The target is the flagellar hook-basal body complex protein FliE from Proteinivoraceae.

Target sequence: MIERIGANLNLTQRQGTTTNNKGFGYYLQNALKEVNRLEKEADNLTKKLAAGENVDLHDVMIATEKANIALQLTVQVRNKAVEAYNEIMRMQV

Starting nanobody, numbered sequentially along the chain: EVQLVESGGGLVQTGDSLRLSCAASGSSLIIYGMAWFRQAPGKQRELVARVNSRGSTIYADFAKVRFTISRDTAKQTVYLQMSSLRPEDTAVYYCAVNAGARWYWGQGTQVTVSS

The predicted pose of the binder on its target:
Amino acid sequence: MIERIGANLNLTQRQGTTTNNKGFGYYLQNALKEVNRLEKEADNLTKKLAAGENVDLHDVMIATEKANIALQLTVQVRNKAVEAYNEIMRMQV
Amino acid sequence: EVQLVESGGGLVQTGDSLRLSCAASGSSLIIYGMAWFRQAPGKQRELVARVNSRGSTIYADFAKVRFTISRDTAKQTVYLQMSSLRPEDTAVYYCAVNAGARWYWGQGTQVTVSS
């Protein structure tokens, strides 16, 4: 649970913008949901392979690659946003 | 470029244990998942076990009781602890790792189990 971080952000930002805009957290959460979907798909194919079902190994590997690319991109976007936030917070003295 | 070094194979007797190791190296390397496969003479390569980036494991049915996959992320190494070995476990065991958008394969290590 990270509710404490969100509350602190509200206290440190003085602009009158309400919560009617889609924020970074909304897009980050949607990206993480997509990563989870892709990981579940890769895991399902891996379980079929492990059970000896007729699953092409290349399909399992591609599904795993897709999930990991999606994760890598999501983490890079989150890291860039954290860097930008920290720069803004450093300007507040 | 990922380099994989497999070790721990050999000739053992039925009932013995072996621990296979596969160390991955390369500059700026992030490994998302690691797996062991095996290929017996005249058979297709089959999955033994997989561990993903979250530490979640999947085992083939023949491996669930007797084999344990684990990883050491500090050493970028995957292990396969094999117990109660049987002659049907005789195969070349291959390490596979997922680094970024690509899977990499080791050269394989021979495991031979005699009666």
């Amino acid at each position: 649970m990270i509710e404490r971080i969100g509350a602190n952000l509200n206290l440190t930002q003085r602009q009158g913008t309400t919560t009617n805009n889609k924020g970074f957290g909304y897009y980050l959460q949607n990206a993480l949901k997509e990563v989870n979907r892709l990981e579940k798909e890769a895991d399902n194919l891996t379980k079929k392979l492990a059970a000896g079902e007729n699953v092409d190994l290349h399909d399992v590997m591609i599904a795993t690659e897709k999930a990991n690319i999606a994760l890598q991109l999501t983490v890079q976007v989150r890291n860039k946003a954290v860097e930008a936030y920290n720069e803004i917070m450093r300007m507040q003295v | 470029e990922v380099q994989l070094v497999e070790s721990g194979g050999g000739l053992v007797q039925t009932g013995d244990s072996l621990r296979l190791s596969c160390a991955a190296s390369g500059s700026s390397l992030i490994i998302y998942g690691m797996a062991w496969f095996r290929q017996a003479p005249g058979k297709q390569r089959e999955l033994v076990a997989r561990v993903n980036s979250r530490g979640s494991t999947i085992y083939a049915d023949f491996a669930k009781v007797r084999f344990t996959i684990s990883r050491d992320t500090a050493k970028q190494t995957v292990y396969l602890q094999m117990s109660s070995l049987r002659p049907e476990d005789t195969a070349v065991y291959y390490c596979a790792v997922n680094a970024g958008a690509r899977w990499y394969w080791g050269q394989g290590t021979q495991v031979t189990v005699s009666s």

Every structure and binding outcome here is a computed prediction, with no measurements behind it.

## Design 1: R50K

In the starting nanobody, our first baseline, R50 in CDR2 forms a salt bridge with the target's D43. The R50K variant is predicted to be a worse binder. Lysine hydrogen-bonds to target T46 and T64 and rests against T46, but the salt bridge is gone. Positive charge alone seems insufficient without arginine's reach and broad guanidinium group.

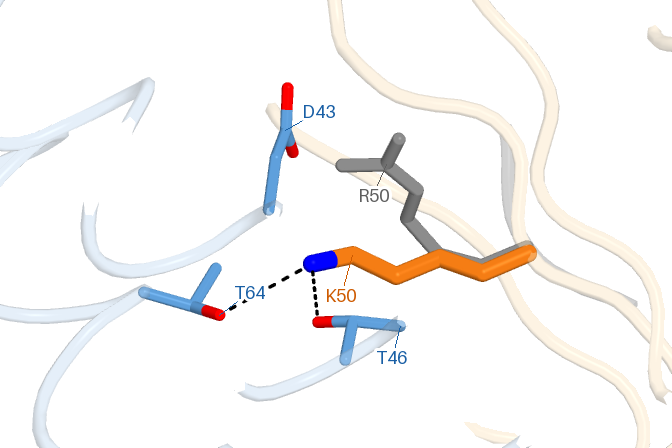
R50K beside target D43, T46 and T64, with the old side chain in gray, the new one in orange and target residues in blue. These views use one predicted model apiece and draw its polar contacts as dashes; the description keeps to bonds found in a majority of the models.

## Design 2: R102S

R102 in CDR3 only grazes the target's E65. With R102S, the modelled grip is about the same. Serine grazes E65 too, suggesting that the arginine's charge adds little. The baseline keeps R102.

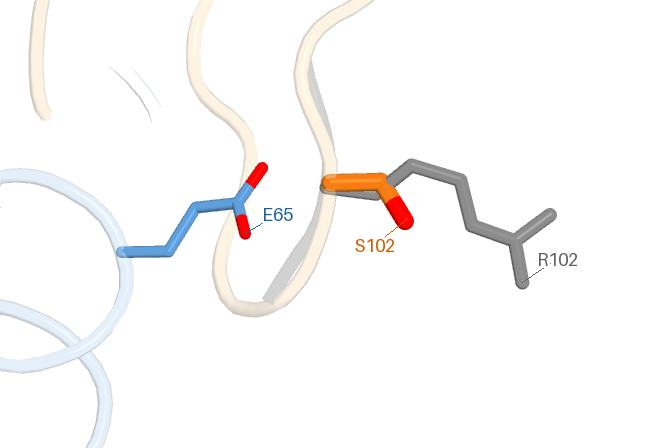
R102S beside target E65.

## Design 3: I58Y

I58 in CDR2 lies against the target's T46 and K47. The I58Y change is predicted to hurt binding badly. No reliable bound arrangement emerges, so we can only infer that an aromatic ring fits this patch of helix poorly.

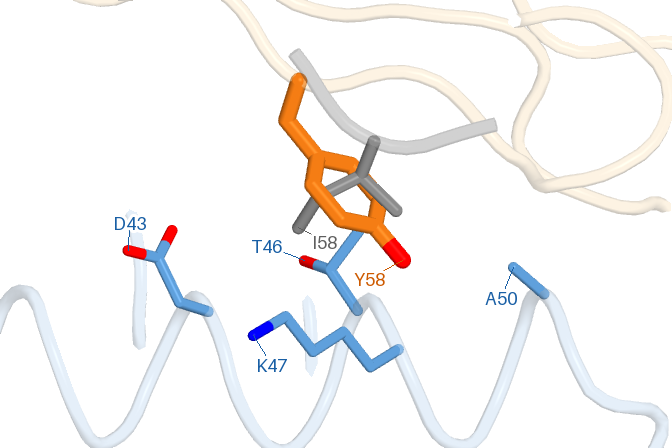
I58Y with target D43, T46, K47 and A50.

## Design 4: R50L

This edit puts a hydrophobic side chain in place of the arginine paired with target D43. The R50L form is expected to grip far less tightly, and its position on FliE is uncertain. Leucine cannot form the salt bridge or lysine's substitute hydrogen bonds, which may explain the larger loss.

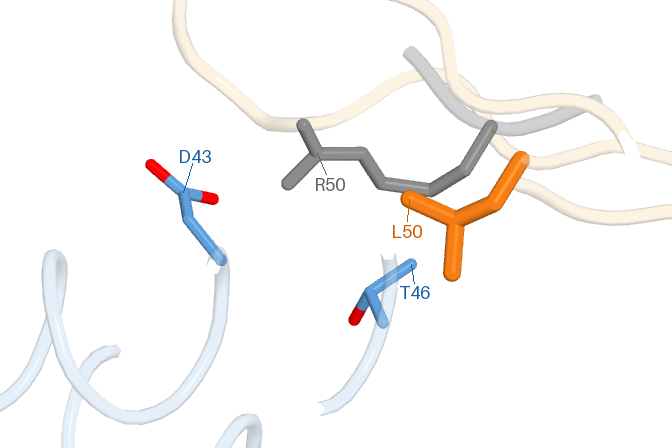
R50L with target D43 and T46.

## Design 5: N52P

N52 in CDR2 makes only glancing contact with target D43. With N52P, the predicted interaction is undermined. Proline keeps that faint contact, while the binder's R50 gains packing and a hydrogen bond with target T46, and its D61 gains a backbone hydrogen bond with target A50. These gains don't explain the loss, though proline may strain the loop.

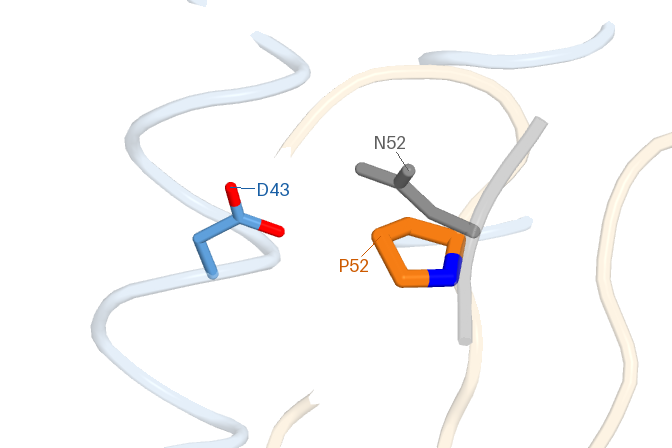
N52P beside target D43.

## Design 6: G33A

G33 in CDR1 has no consistent contact with FliE. The G33A variant is computed to be a better binder and becomes the baseline. Alanine itself just brushes target T64, but its neighbor Y32 now also packs against target E39, T64 and A67. Alanine is less flexible than glycine, so it may steady the loop and seat the tyrosine.

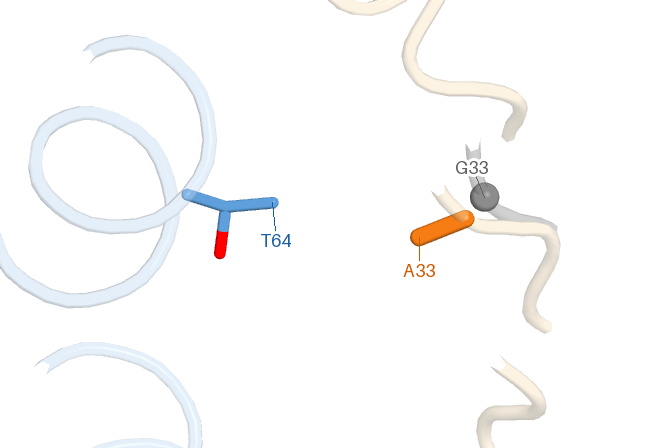
G33A beside target T64.

## Design 7: I30M

I30 in CDR1 skims the target's Q72. With I30M, the binder is predicted to hold on about as well. Methionine skims both N68 and Q72 on the target, probably too lightly to matter, and I30 stays.

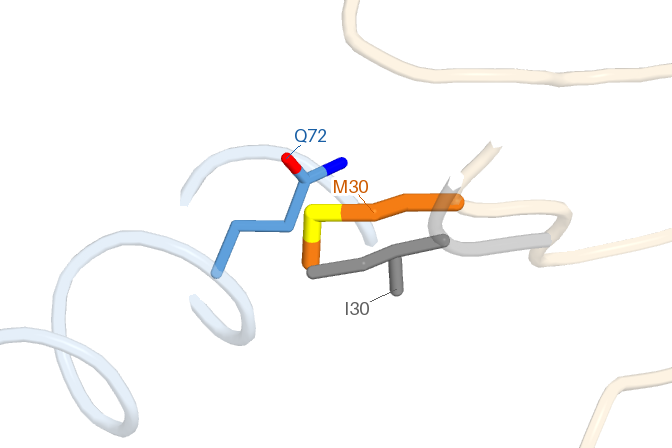
I30M beside target Q72.

## Design 8: R102S

With A33 in place, the binder's R102 still hardly meets target E65. The R102S change is neutral for predicted binding. Serine's contact is equally marginal, and the edit is not kept.

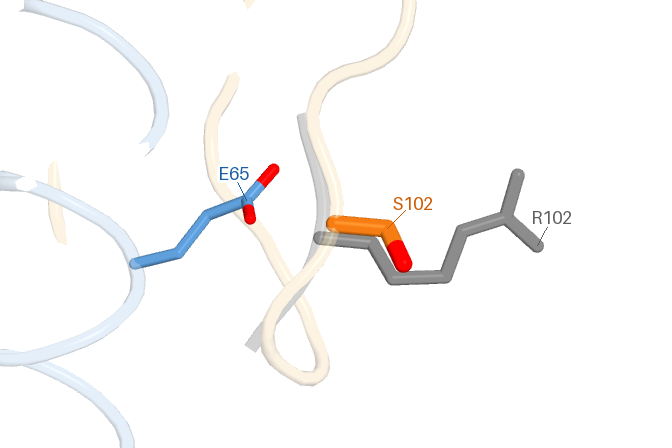
R102S with target E65.

## Design 9: Y32K/R50S

The binder's Y32 packs against target E39, T64, A67, N68 and L71, while its R50 pairs with target D43 and leans on T46. The Y32K/R50S form is modelled to grip far less tightly, with no dependable placement on the target. Losing either the ring or the salt bridge could be responsible, and this design cannot separate them.

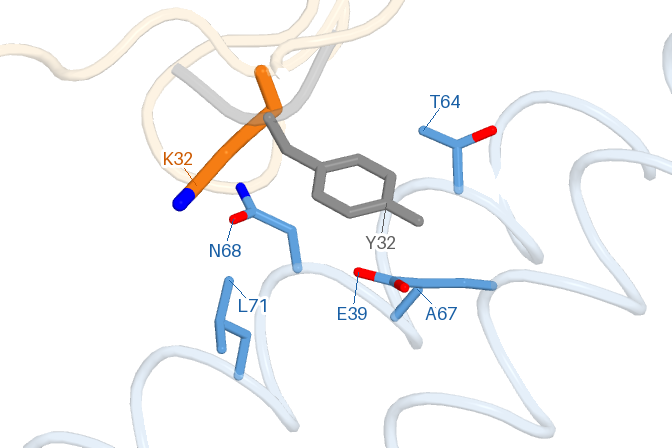
The Y32K edit with target E39, T64, A67, N68 and L71.

## Design 10: S53I

S53 in CDR2 makes no lasting contact with the target. S53I reinforces the predicted interaction and joins G33A in the baseline. Isoleucine reaches target L71, which the binder's Y32 also touches, and so plausibly extends a small hydrophobic patch.

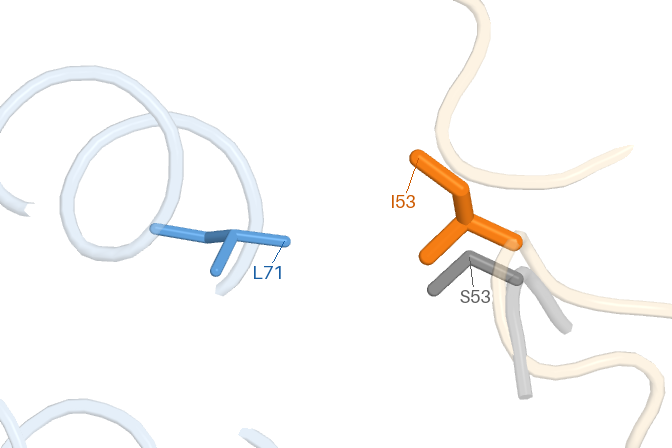
S53I beside target L71.

## Design 11: I58S

The binder's I58 now sits against target D43, T46 and K47. The I58S variant is predicted to be a far worse binder than the baseline. There is no trustworthy complex to inspect, but small, polar serine probably cannot replace isoleucine's packing.

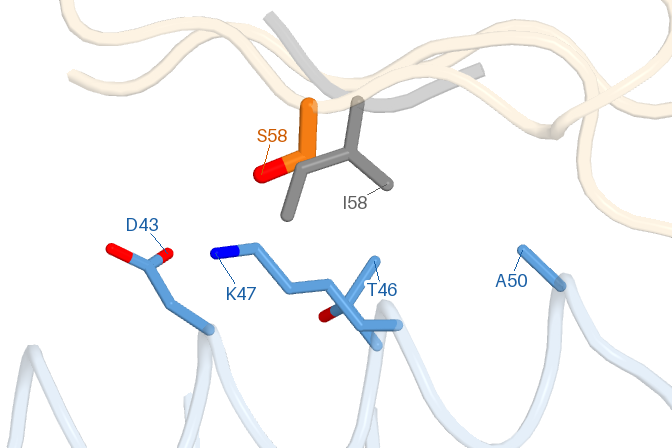
I58S with target D43, T46, K47 and A50.

## Design 12: I58W

Here the same isoleucine, resting on target D43, T46 and K47, becomes tryptophan. With I58W, the expected grip is far worse, again without a reliable bound structure. Taken with tyrosine and serine, this suggests that the site needs a medium-sized aliphatic side chain.

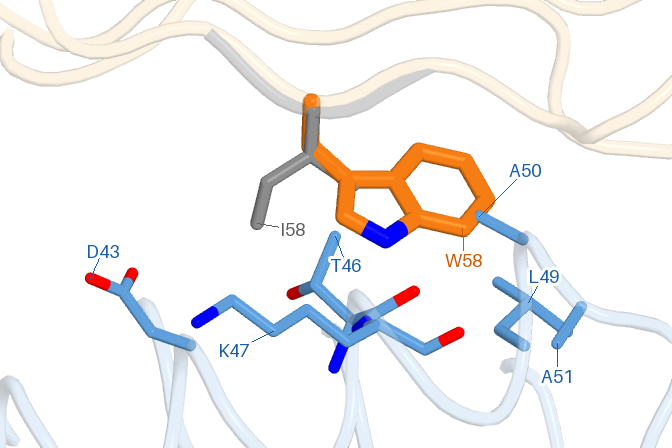
I58W laid onto the earlier design's pose, with target D43, T46, K47, L49, A50 and A51.

## Design 13: R50K

In the G33A/S53I baseline, R50 bridges to target D43 and packs against T46. The R50K change hurts predicted binding. Lysine again trades the salt bridge for hydrogen bonds to target T46 and T64, and the binder's Y32 also loses its packing against target E39. The preference for arginine appears to hold in both backgrounds.

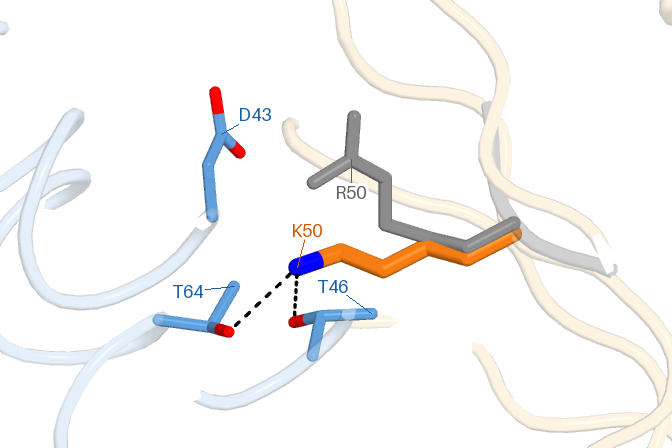
R50K with target D43, T46 and T64.

## Design 14: Y32K

The binder's Y32 hydrogen-bonds to target E39 and packs against E39, T64, A67, N68 and L71. The Y32K form is predicted to grip much less tightly. Lysine only brushes N68 and L71, and the binder's N98 loses its hydrogen bond to target N68. A thin, charged chain apparently cannot cover the surface that the ring does.

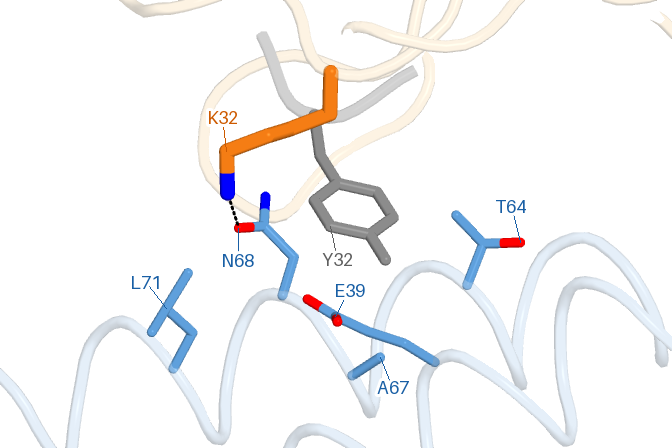
Y32K with target E39, T64, A67, N68 and L71.

## Design 15: A99V/R102S

In CDR3, A99 lightly touches target N68, and R102 does the same with target E65. With A99V/R102S, the computed interaction is reinforced, and both edits enter the baseline. The new side chains make equally faint contacts, and the binder's A101 loses its packing against target I69, so the contacts don't explain the gain.

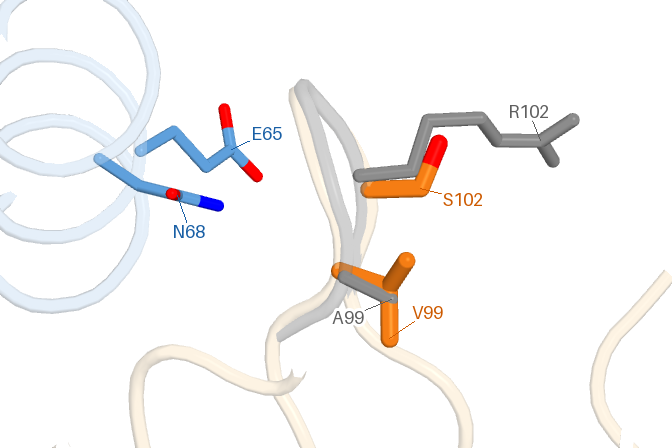
A99V/R102S with target E65 and N68.

## Design 16: S102R

The binder's S102, at the fringe of target E65, reverts to arginine while V99 stays. The S102R variant is predicted to be about as good a binder as the baseline, which keeps serine. Arginine again scarcely meets E65. This points to A99V as the source of the previous gain, perhaps because branched valine restrains CDR3.

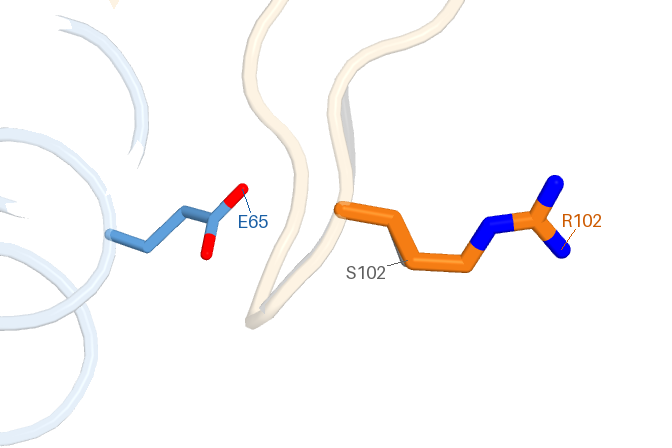
S102R beside target E65.

## Design 17: A33Y/G100Y

A33 in CDR1 brushes target T64, and the backbone of G100 in CDR3 hydrogen-bonds to target N68. With A33Y/G100Y, the modelled grip is far worse.

Y33 packs against T64, while Y100 keeps the backbone bond and reaches target Q72. The binder's D61, A101 and W103 also gain contacts, but its Y32 loses packing against target E39, T64 and A67, exactly what came with G33A. Y33 may be displacing its neighbor, though neither edit is tested alone.

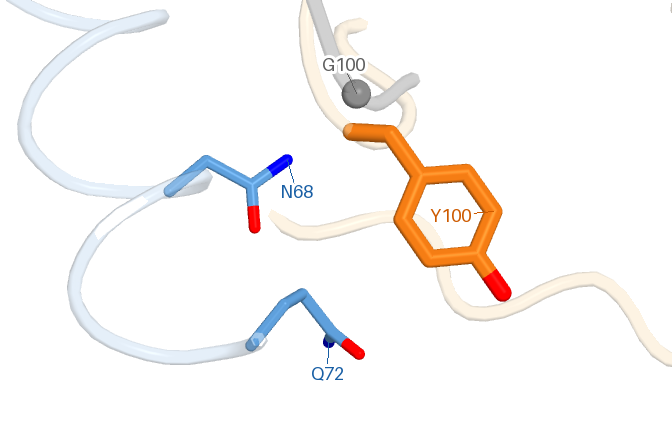
The G100Y edit with target N68 and Q72.

## What FliE wants from a binder

The best overall is design 15, which carries G33A/S53I/A99V/R102S. It is predicted to bind far better than the starting nanobody, and its interface is modelled with confidence.

Final sequence: EVQLVESGGGLVQTGDSLRLSCAASGSSLIIYAMAWFRQAPGKQRELVARVNIRGSTIYADFAKVRFTISRDTAKQTVYLQMSSLRPEDTAVYYCAVNVGASWYWGQGTQVTVSS

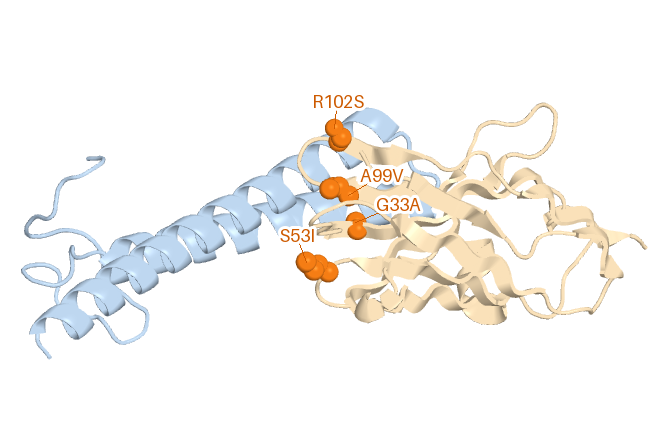
The whole final complex, with the target in pale blue, the binder in pale orange and side chains that differ from the start as orange spheres.

On this helical surface, the predictions favor three binder anchors. Tyrosine at 32 covers target T64, A67, N68 and L71 and hydrogen-bonds to E39. Arginine at 50 forms a salt bridge with target D43. Isoleucine at 58 fits against target D43, T46 and K47.

Around these anchors, the predictions favor modest nonpolar additions: alanine at 33, isoleucine at 53 and valine at 99. The reasons are less certain here, and I53's contact with target L71 is not among the main ones in the final complex. Positions 30 and 102 tolerate the alternatives tried.

Other binder residues contribute to the modelled interface without being tested individually. R54 pairs with target E39, while N98 and the G100 backbone hydrogen-bond to target N68. W103 lies on target M61, T64 and E65, and the framework's F37, L47 and W105 cover hydrophobic target residues L49, A50, L57 and M61.

The predictions argue against lysine at 32, lysine or leucine at 50, proline at 52, serine or large aromatics at 58, and tyrosines at 33 and 100 together. Extra contacts alone do not ensure better predicted binding, and the favored designs all leave the anchors seated.